The starting design is a nanobody that sits across a helix and a neighbouring strand of its target, an OsmC family protein from Bacillales. All that is said here about structures and binding comes from computed predictions, not measurements.

Target sequence: MKFTINDKNITGELGYGKLPVSPNDKAGYRPMELFVSSLAGCSGTVLWNILQKKRLGVKKIEAEVSVSRNPEEANRINTLTILAEVHADQALSKVQAAKVAELTVKNCGMIQSVIGSIDISYEVTFTGDSD

Starting nanobody: QVQLVESGGGLVQAGDSLRVSCAGSGFTFDISSMGWFRQAPGKEREFVASIAPFGLTRYADSVRGRFTISRDNAESMMYLQMNSLKPEDTAVYYCAASKRSGLLFRRAELYDYWGQGTQVTVSS

In silico complex, binder last:
Amino acid sequence: MKFTINDKNITGELGYGKLPVSPNDKAGYRPMELFVSSLAGCSGTVLWNILQKKRLGVKKIEAEVSVSRNPEEANRINTLTILAEVHADQALSKVQAAKVAELTVKNCGMIQSVIGSIDISYEVTFTGDSD
Amino acid sequence: QVQLVESGGGLVQAGDSLRVSCAGSGFTFDISSMGWFRQAPGKEREFVASIAPFGLTRYADSVRGRFTISRDNAESMMYLQMNSLKPEDTAVYYCAASKRSGLLFRRAELYDYWGQGTQVTVSS
């Protein structure tokens, strides 16, 4: 990968296309947003594949990510929470959903690359669950 | 009504092994993330190990390879097996649990419930 840095922004030459990066959200995607997007994309793919094997009739997954940062350590991410809401024909129990969440974290390479430094919470819920 | 009760602490010599236990009640133990913390005299409480509901684990660097965290969801028990103990392992060891079914937390503020602690003393 090649990145060009100038006084306006950073441009990455990625496989899918050029990616504008900037701390200014009018000039590109913020580095923190791209970091979060990598974790959401990796874990979302893993979660999707796990759930497809369970034949639940999954329609979509909506994930929300929040972070906390430490100003005393260059605003590094301390905690990252992923809340995945699954829209499906059938739901898992709370115990089964917790197991799927843990398995997703275990099999997500991007999460595993940072799990030593960032406290990560991954939760899976189903629309219309009775638990 | 939530209770975490540690047991198994004591006085041992350097190089010895010791197992401490934590009994949990009053919450859904089998989907809660849990951990061990310790506090030595005059020091801040520090992370030791954590375990997710289905066995994913994480350790502080100072104990990795010597300590093993485990849990028995059927009995609502968590354990810390401490091998090759050193004098610097001397501390009060605390059991902690989170309301979340999430993951491996190092930060104490993410744990909602705490035991009263068990003393582990390692003499040279």

Numbering is sequential along each chain, with no antibody scheme. The binder's I31 in CDR1 and F54 in CDR2 rest on the target helix near V95 and A98, while the CDR2 backbone hydrogen bonds to the target's E102. CDR3 follows the target strand from D119 to Y122. Each trial makes substitutions in the incumbent, the best binder so far.

## Trial 1: L110N

The binder's L110, in CDR3, lies against the target's T79 and D119. With L110N, the binder is predicted to bind more tightly and becomes the incumbent.

The asparagine hydrogen bonds to both residues, and the binder's F105 gains contact with D119. A hydroxyl and a carboxylate probably favor an amide neighbour over a hydrocarbon.

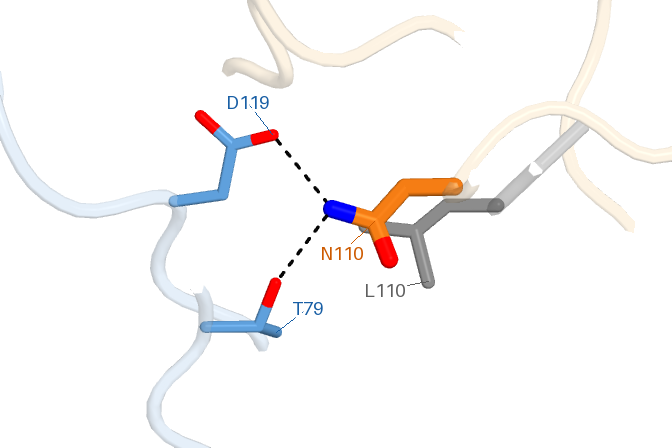
L110N beside the target's T79 and D119, with the old side chain gray, the new one orange and target residues blue. Here and below, any dashes link polar atoms that lie close in one sampled model; the text goes by what most predictions agree on, which may be fewer bonds.

## Trial 2: F54W

The binder's F54 covers V95, A98, K99 and E102 on the target helix. Carrying F54W, the binder forms a weaker predicted interaction than the incumbent, so phenylalanine stays.

The tryptophan loses the target's V95, and the binder's I31 loses the target's A98. In this version of the loop, the larger ring seems to seat less well.

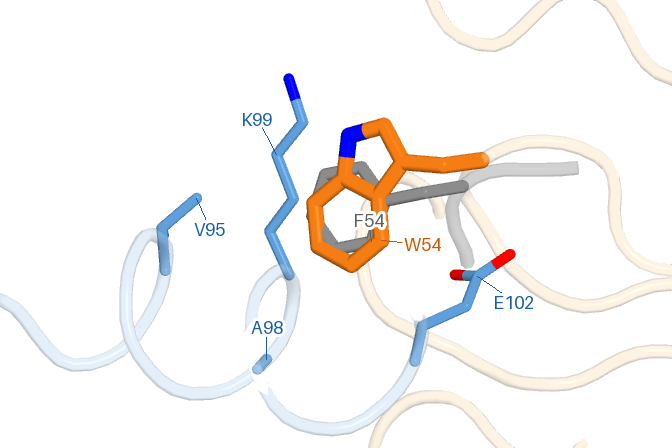
F54W with the target's V95, A98, K99 and E102.

## Trial 3: I31V, P53L, R106K and R107P

The binder's I31 touches the target's V95 and A98, and P53 grazes its E102. The binder's R106 and R107 both hydrogen bond through their backbones to the target's D119, with side chains reaching its G116 and N78, respectively. Relative to the incumbent, these substitutions make a far poorer predicted binder and are dropped.

No reliable placement emerges. Proline lacks a backbone NH, making R107P a plausible cause, but it is not tested alone.

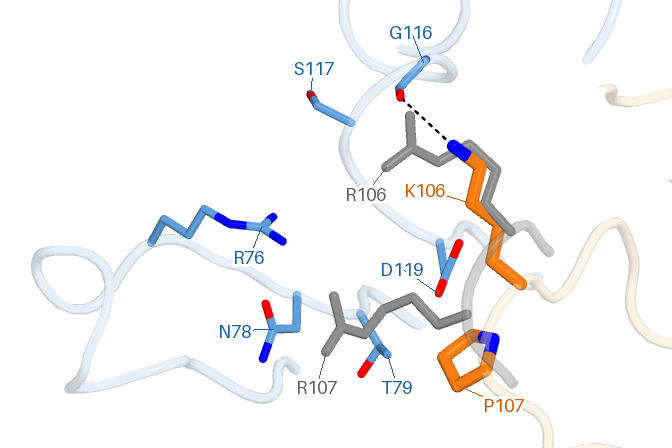
R107P and R106K near the target's N78, G116 and D119.

## Trial 4: R58K

The binder's R58, in CDR2, leans on the target's I115. With lysine there, the design ends up binding about as well as before in the prediction, and the incumbent stands.

Lysine only brushes the target's G116, so the I115 contact appears to contribute little.

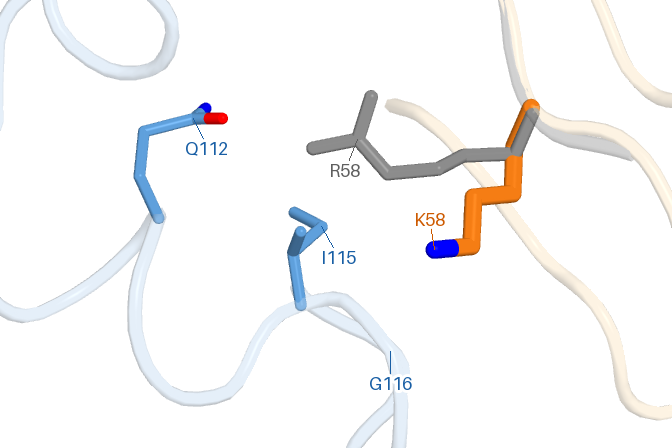
R58K near the target's Q112, I115 and G116.

## Trial 5: T57S and N110L

The binder's T57 has no consistent partner, while N110 hydrogen bonds to the target's T79 and D119. With T57S and N110L, the modelled binder underperforms the incumbent, and neither is kept.

Serine also stays clear of the target. Leucine touches D119 but loses both hydrogen bonds, although the binder's R107 picks one up with T79. Together with trial 1, this points to the missing amide as the likely cost.

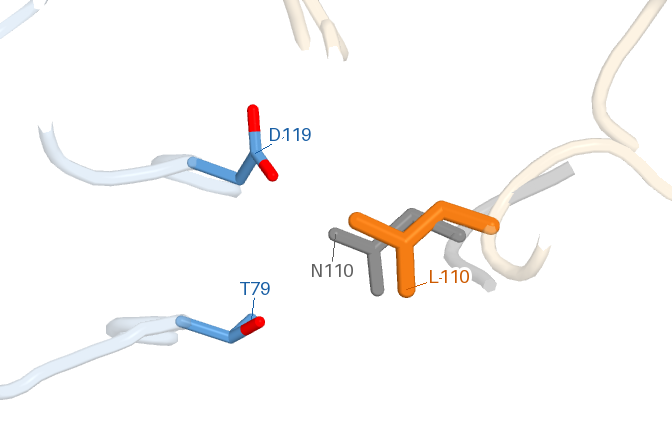
N110L beside the target's T79 and D119.

## Trial 6: F54W and G55Y

The binder's F54 lies along the helix, while G55 offers only a backbone hydrogen bond to the target's E102. With F54W and G55Y, the binder is expected to bind more tightly, and both are carried forward.

Tyrosine spreads over the target's K99, E102, L103 and K106. Tryptophan now retains the target's V95, and the binder's L56 gains its V105. Since F54W alone scored as a loss, the gain probably comes from tyrosine or the pairing. Lysine and glutamate have hydrocarbon stems on which a ring can rest.

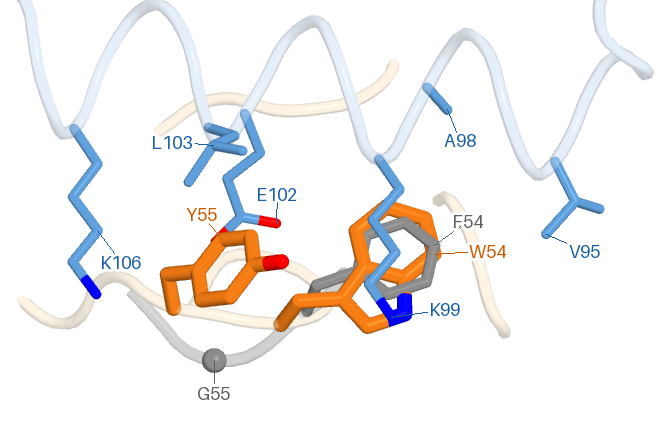
F54W and G55Y with the target's V95, A98, K99, E102, L103 and K106.

## Trial 7: L56N

The binder's L56 nestles against the target's E102, V105 and K106. Carrying L56N, the binder forms a weaker computed interaction, so leucine stays.

Asparagine adds a hydrogen bond to E102 but loses V105. That bond apparently cannot repay the lost nonpolar contact.

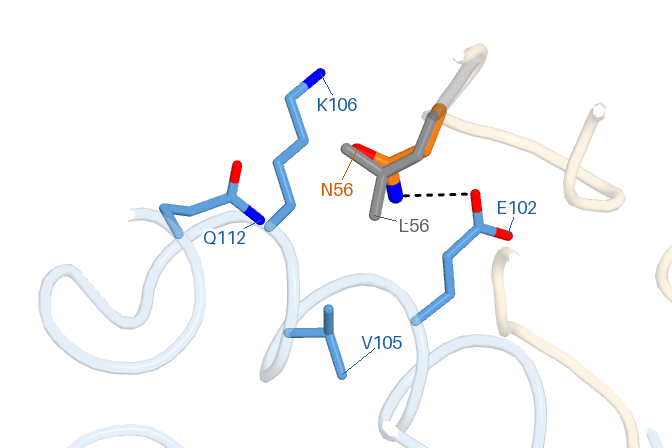
L56N near the target's E102, V105 and K106.

## Trial 8: Y55W, S101G, G102A and L104I

The binder's Y55 covers the target's K99, E102, L103 and K106. In CDR3, S101 skims the target's A98, Y122 and E123, G102 has no lasting contact, and L104 grazes the target's I115, D119 and I120. Relative to the incumbent, this set makes a better predicted binder and is adopted.

Tryptophan keeps the same partners, and the new alanine and isoleucine touch only lightly. The binder's G101 forms backbone hydrogen bonds with the target's Y122 and E123. Glycine's flexibility may help the loop meet the strand, but no single substitution can be credited.

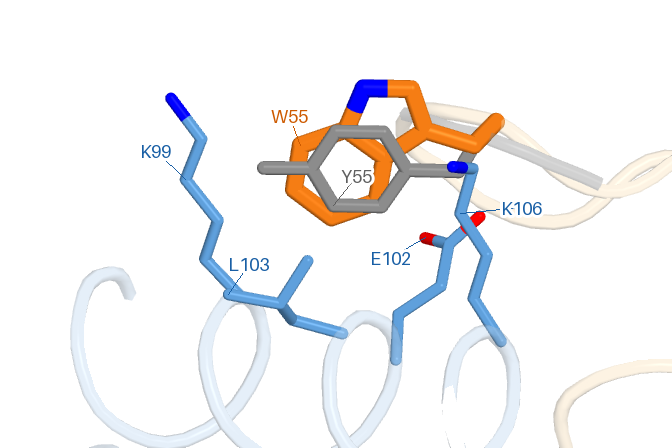
Y55W with the target's K99, E102, L103 and K106.

## Trial 9: I31Y, L56W, L103R and R107E

The binder's I31, L56 and L103 all touch the target helix, and R107 lies against the target's N78 and D119. With all four replaced, the design ends up binding far worse in the prediction and is discarded.

The model cannot place it with confidence. Larger side chains may crowd the helix, and glutamate may repel the target's D119, but these effects cannot be separated.

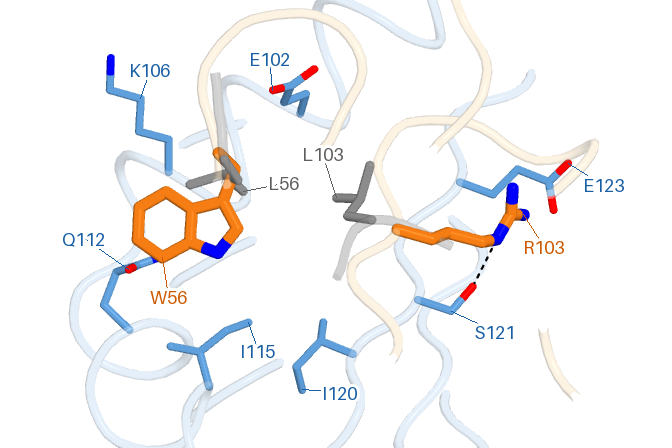
L56W and L103R near the target's E102, K106, I120 and S121.

## Trial 10: R106S

The binder's R106 hydrogen bonds to the backbone of the target's G116 and, through its own backbone, to D119. With R106S, the modelled binder performs like the incumbent, which stays in place.

Serine keeps the backbone bond and trades G116 for a side-chain bond to D119. Positive charge seems unnecessary here.

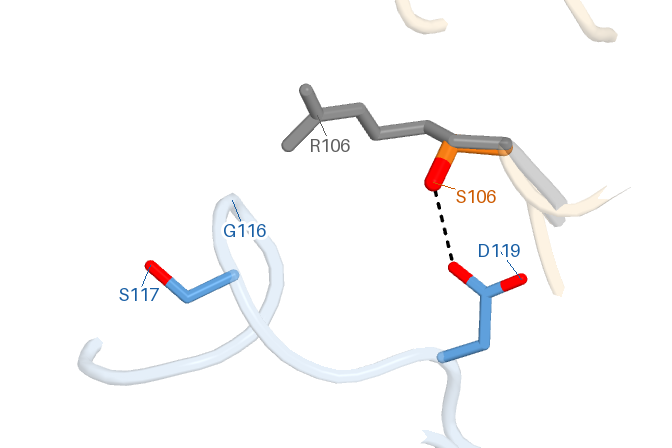
R106S near the target's G116, S117 and D119.

## Trial 11: L103N

The binder's L103 touches the target's E102 and V105. With L103N, the binder is predicted to bind more tightly and takes over as incumbent.

Asparagine rests against the target's S121 instead. The binder's A102 now touches the target's A101 and pairs backbone to backbone with its Y122, while the binder's R58 regains contact with the target's I115. The benefit may be indirect, with the polar residue letting CDR3 settle along the strand.

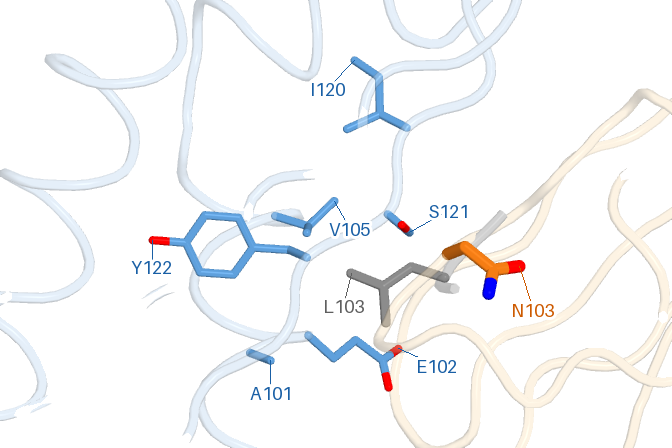
L103N among the target's A101, E102, V105, S121 and Y122.

## Trial 12: L56I and R106Y

The binder's L56 touches the target's E102, V105 and K106, and its R106 bonds to the target's G116 and D119. Carrying L56I and R106Y, the binder forms a weaker predicted interaction, and both are rejected.

Isoleucine keeps leucine's partners. Tyrosine lies against the target's I115 and G116 without a side-chain hydrogen bond, and the binder's R58 loses I115. The missing bond may matter, since arginine and serine each make one, but isoleucine's shape could also be responsible.

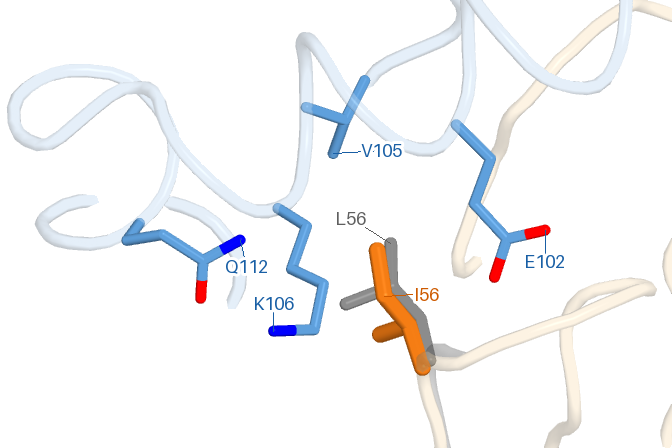
L56I near the target's E102, V105 and K106.

## Trial 13: W55P and R106I

The binder's W55 covers the helix and bonds through its backbone to the target's E102, while R106 engages the target's G116 and D119. Relative to the incumbent, W55P and R106I make a far poorer predicted binder and are set aside.

Its position on the target is uncertain. Proline removes both the broad ring and the backbone NH, a likely cost, though isoleucine's share is unknown.

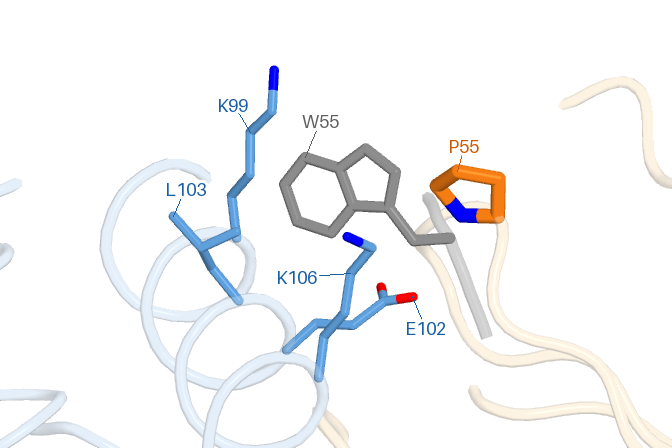
W55P, laid onto the earlier design's pose, with the target's K99, E102, L103 and K106.

## Trial 14: R107K

The binder's R107 lies against the target's N78 and D119, hydrogen bonding to both despite the like charge of the target's R76 nearby. With R107K, the design ends up binding worse in the prediction, so arginine stays.

Lysine preserves the charge and the backbone bond but loses the hydrogen bond to N78. Arginine's broad guanidinium group probably offers something that charge alone cannot.

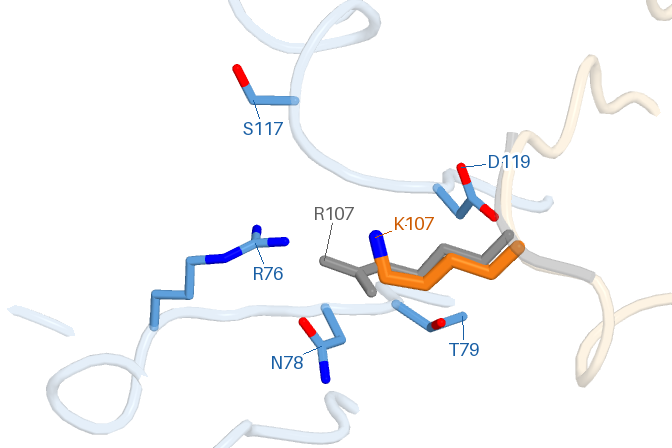
R107K near the target's R76, N78 and D119.

## Trial 15: W54N, R58N, N103Y and R107N

The binder's W54 covers the helix, R58 touches the target's I115, N103 its S121, and R107 its N78 and D119. With these four substitutions, the modelled binder falls far below the incumbent, which is retained.

There is no dependable pose to inspect. Losing the ring at 54 and the arginine at 107 plausibly weakens both sides of the interface, though neither is isolated.

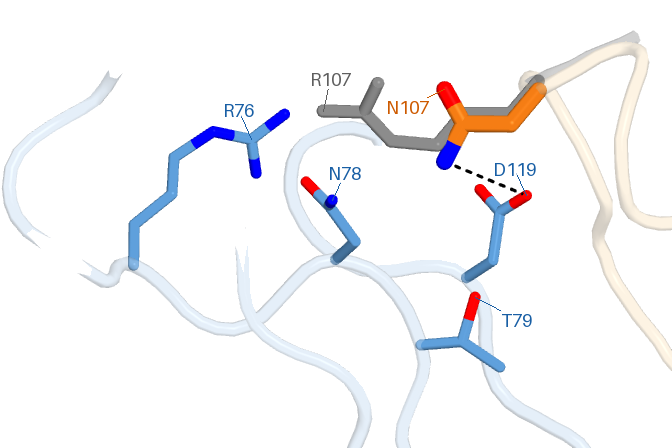
R107N near the target's R76, N78, T79 and D119.

## Trial 16: W54D and R107V

The binder's W54 spans the target's V95, A98, K99 and E102, while R107 holds its N78 and D119. With W54D and R107V, the binder is expected to bind far less tightly, and the incumbent stands.

Again, no trustworthy placement emerges. Aspartate would put negative charge near E102, and valine's side chain cannot hydrogen bond to N78. Either could contribute.

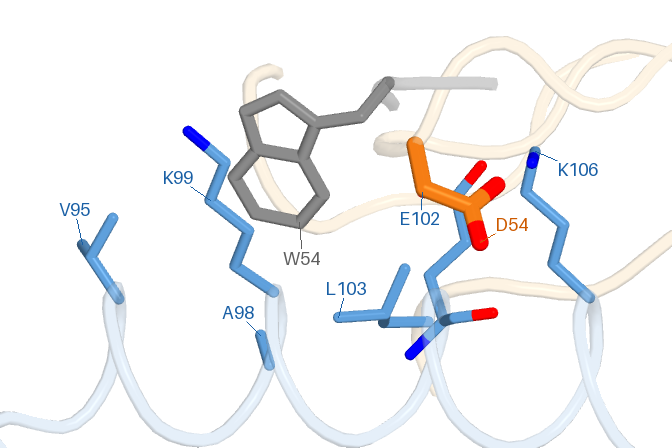
W54D, laid onto the earlier design's pose, with the target's V95, A98, K99 and E102.

## What the target wants

The best design overall comes from trial 11. It carries F54W, G55W, S101G, G102A, L103N, L104I and L110N, has a confidently modelled interface, and is predicted to bind far better than the start.

Final nanobody: QVQLVESGGGLVQAGDSLRVSCAGSGFTFDISSMGWFRQAPGKEREFVASIAPWWLTRYADSVRGRFTISRDNAESMMYLQMNSLKPEDTAVYYCAASKRGANIFRRAENYDYWGQGTQVTVSS

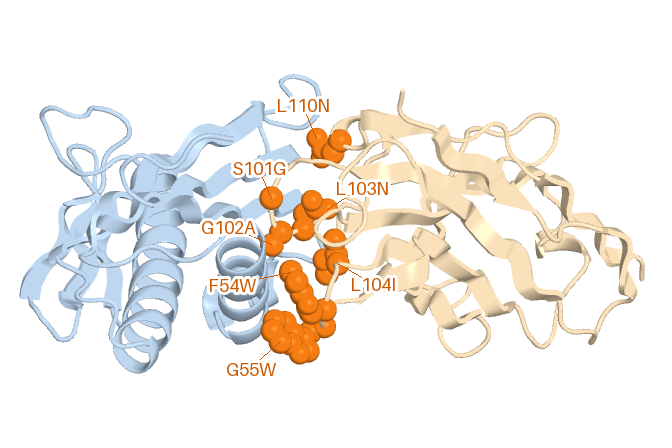
The final complex, with the target pale blue, the binder pale orange and side chains that differ from the start as orange spheres.

Against the helix, the predictions favor aromatic rings at binder positions 54 and 55, with tryptophan at 54 favored only alongside a ring at 55. Leucine suits 56, and this stretch of backbone should stay free to hydrogen bond to the target's E102.

Along the strand, they favor polar side chains and backbone hydrogen bonds to the target's D119 and Y122. The binder does best with small residues at 101 and 102 (tested only within a group), asparagine at 103 and 110, and arginine at 107. Position 106 accepts arginine or serine, and 58 arginine or lysine.

The predictions argue against asparagine at 56, leucine at 110 and even lysine at 107. Proline at 55 or 107 and small polar residues at 54 also look risky, although each appeared only alongside other substitutions.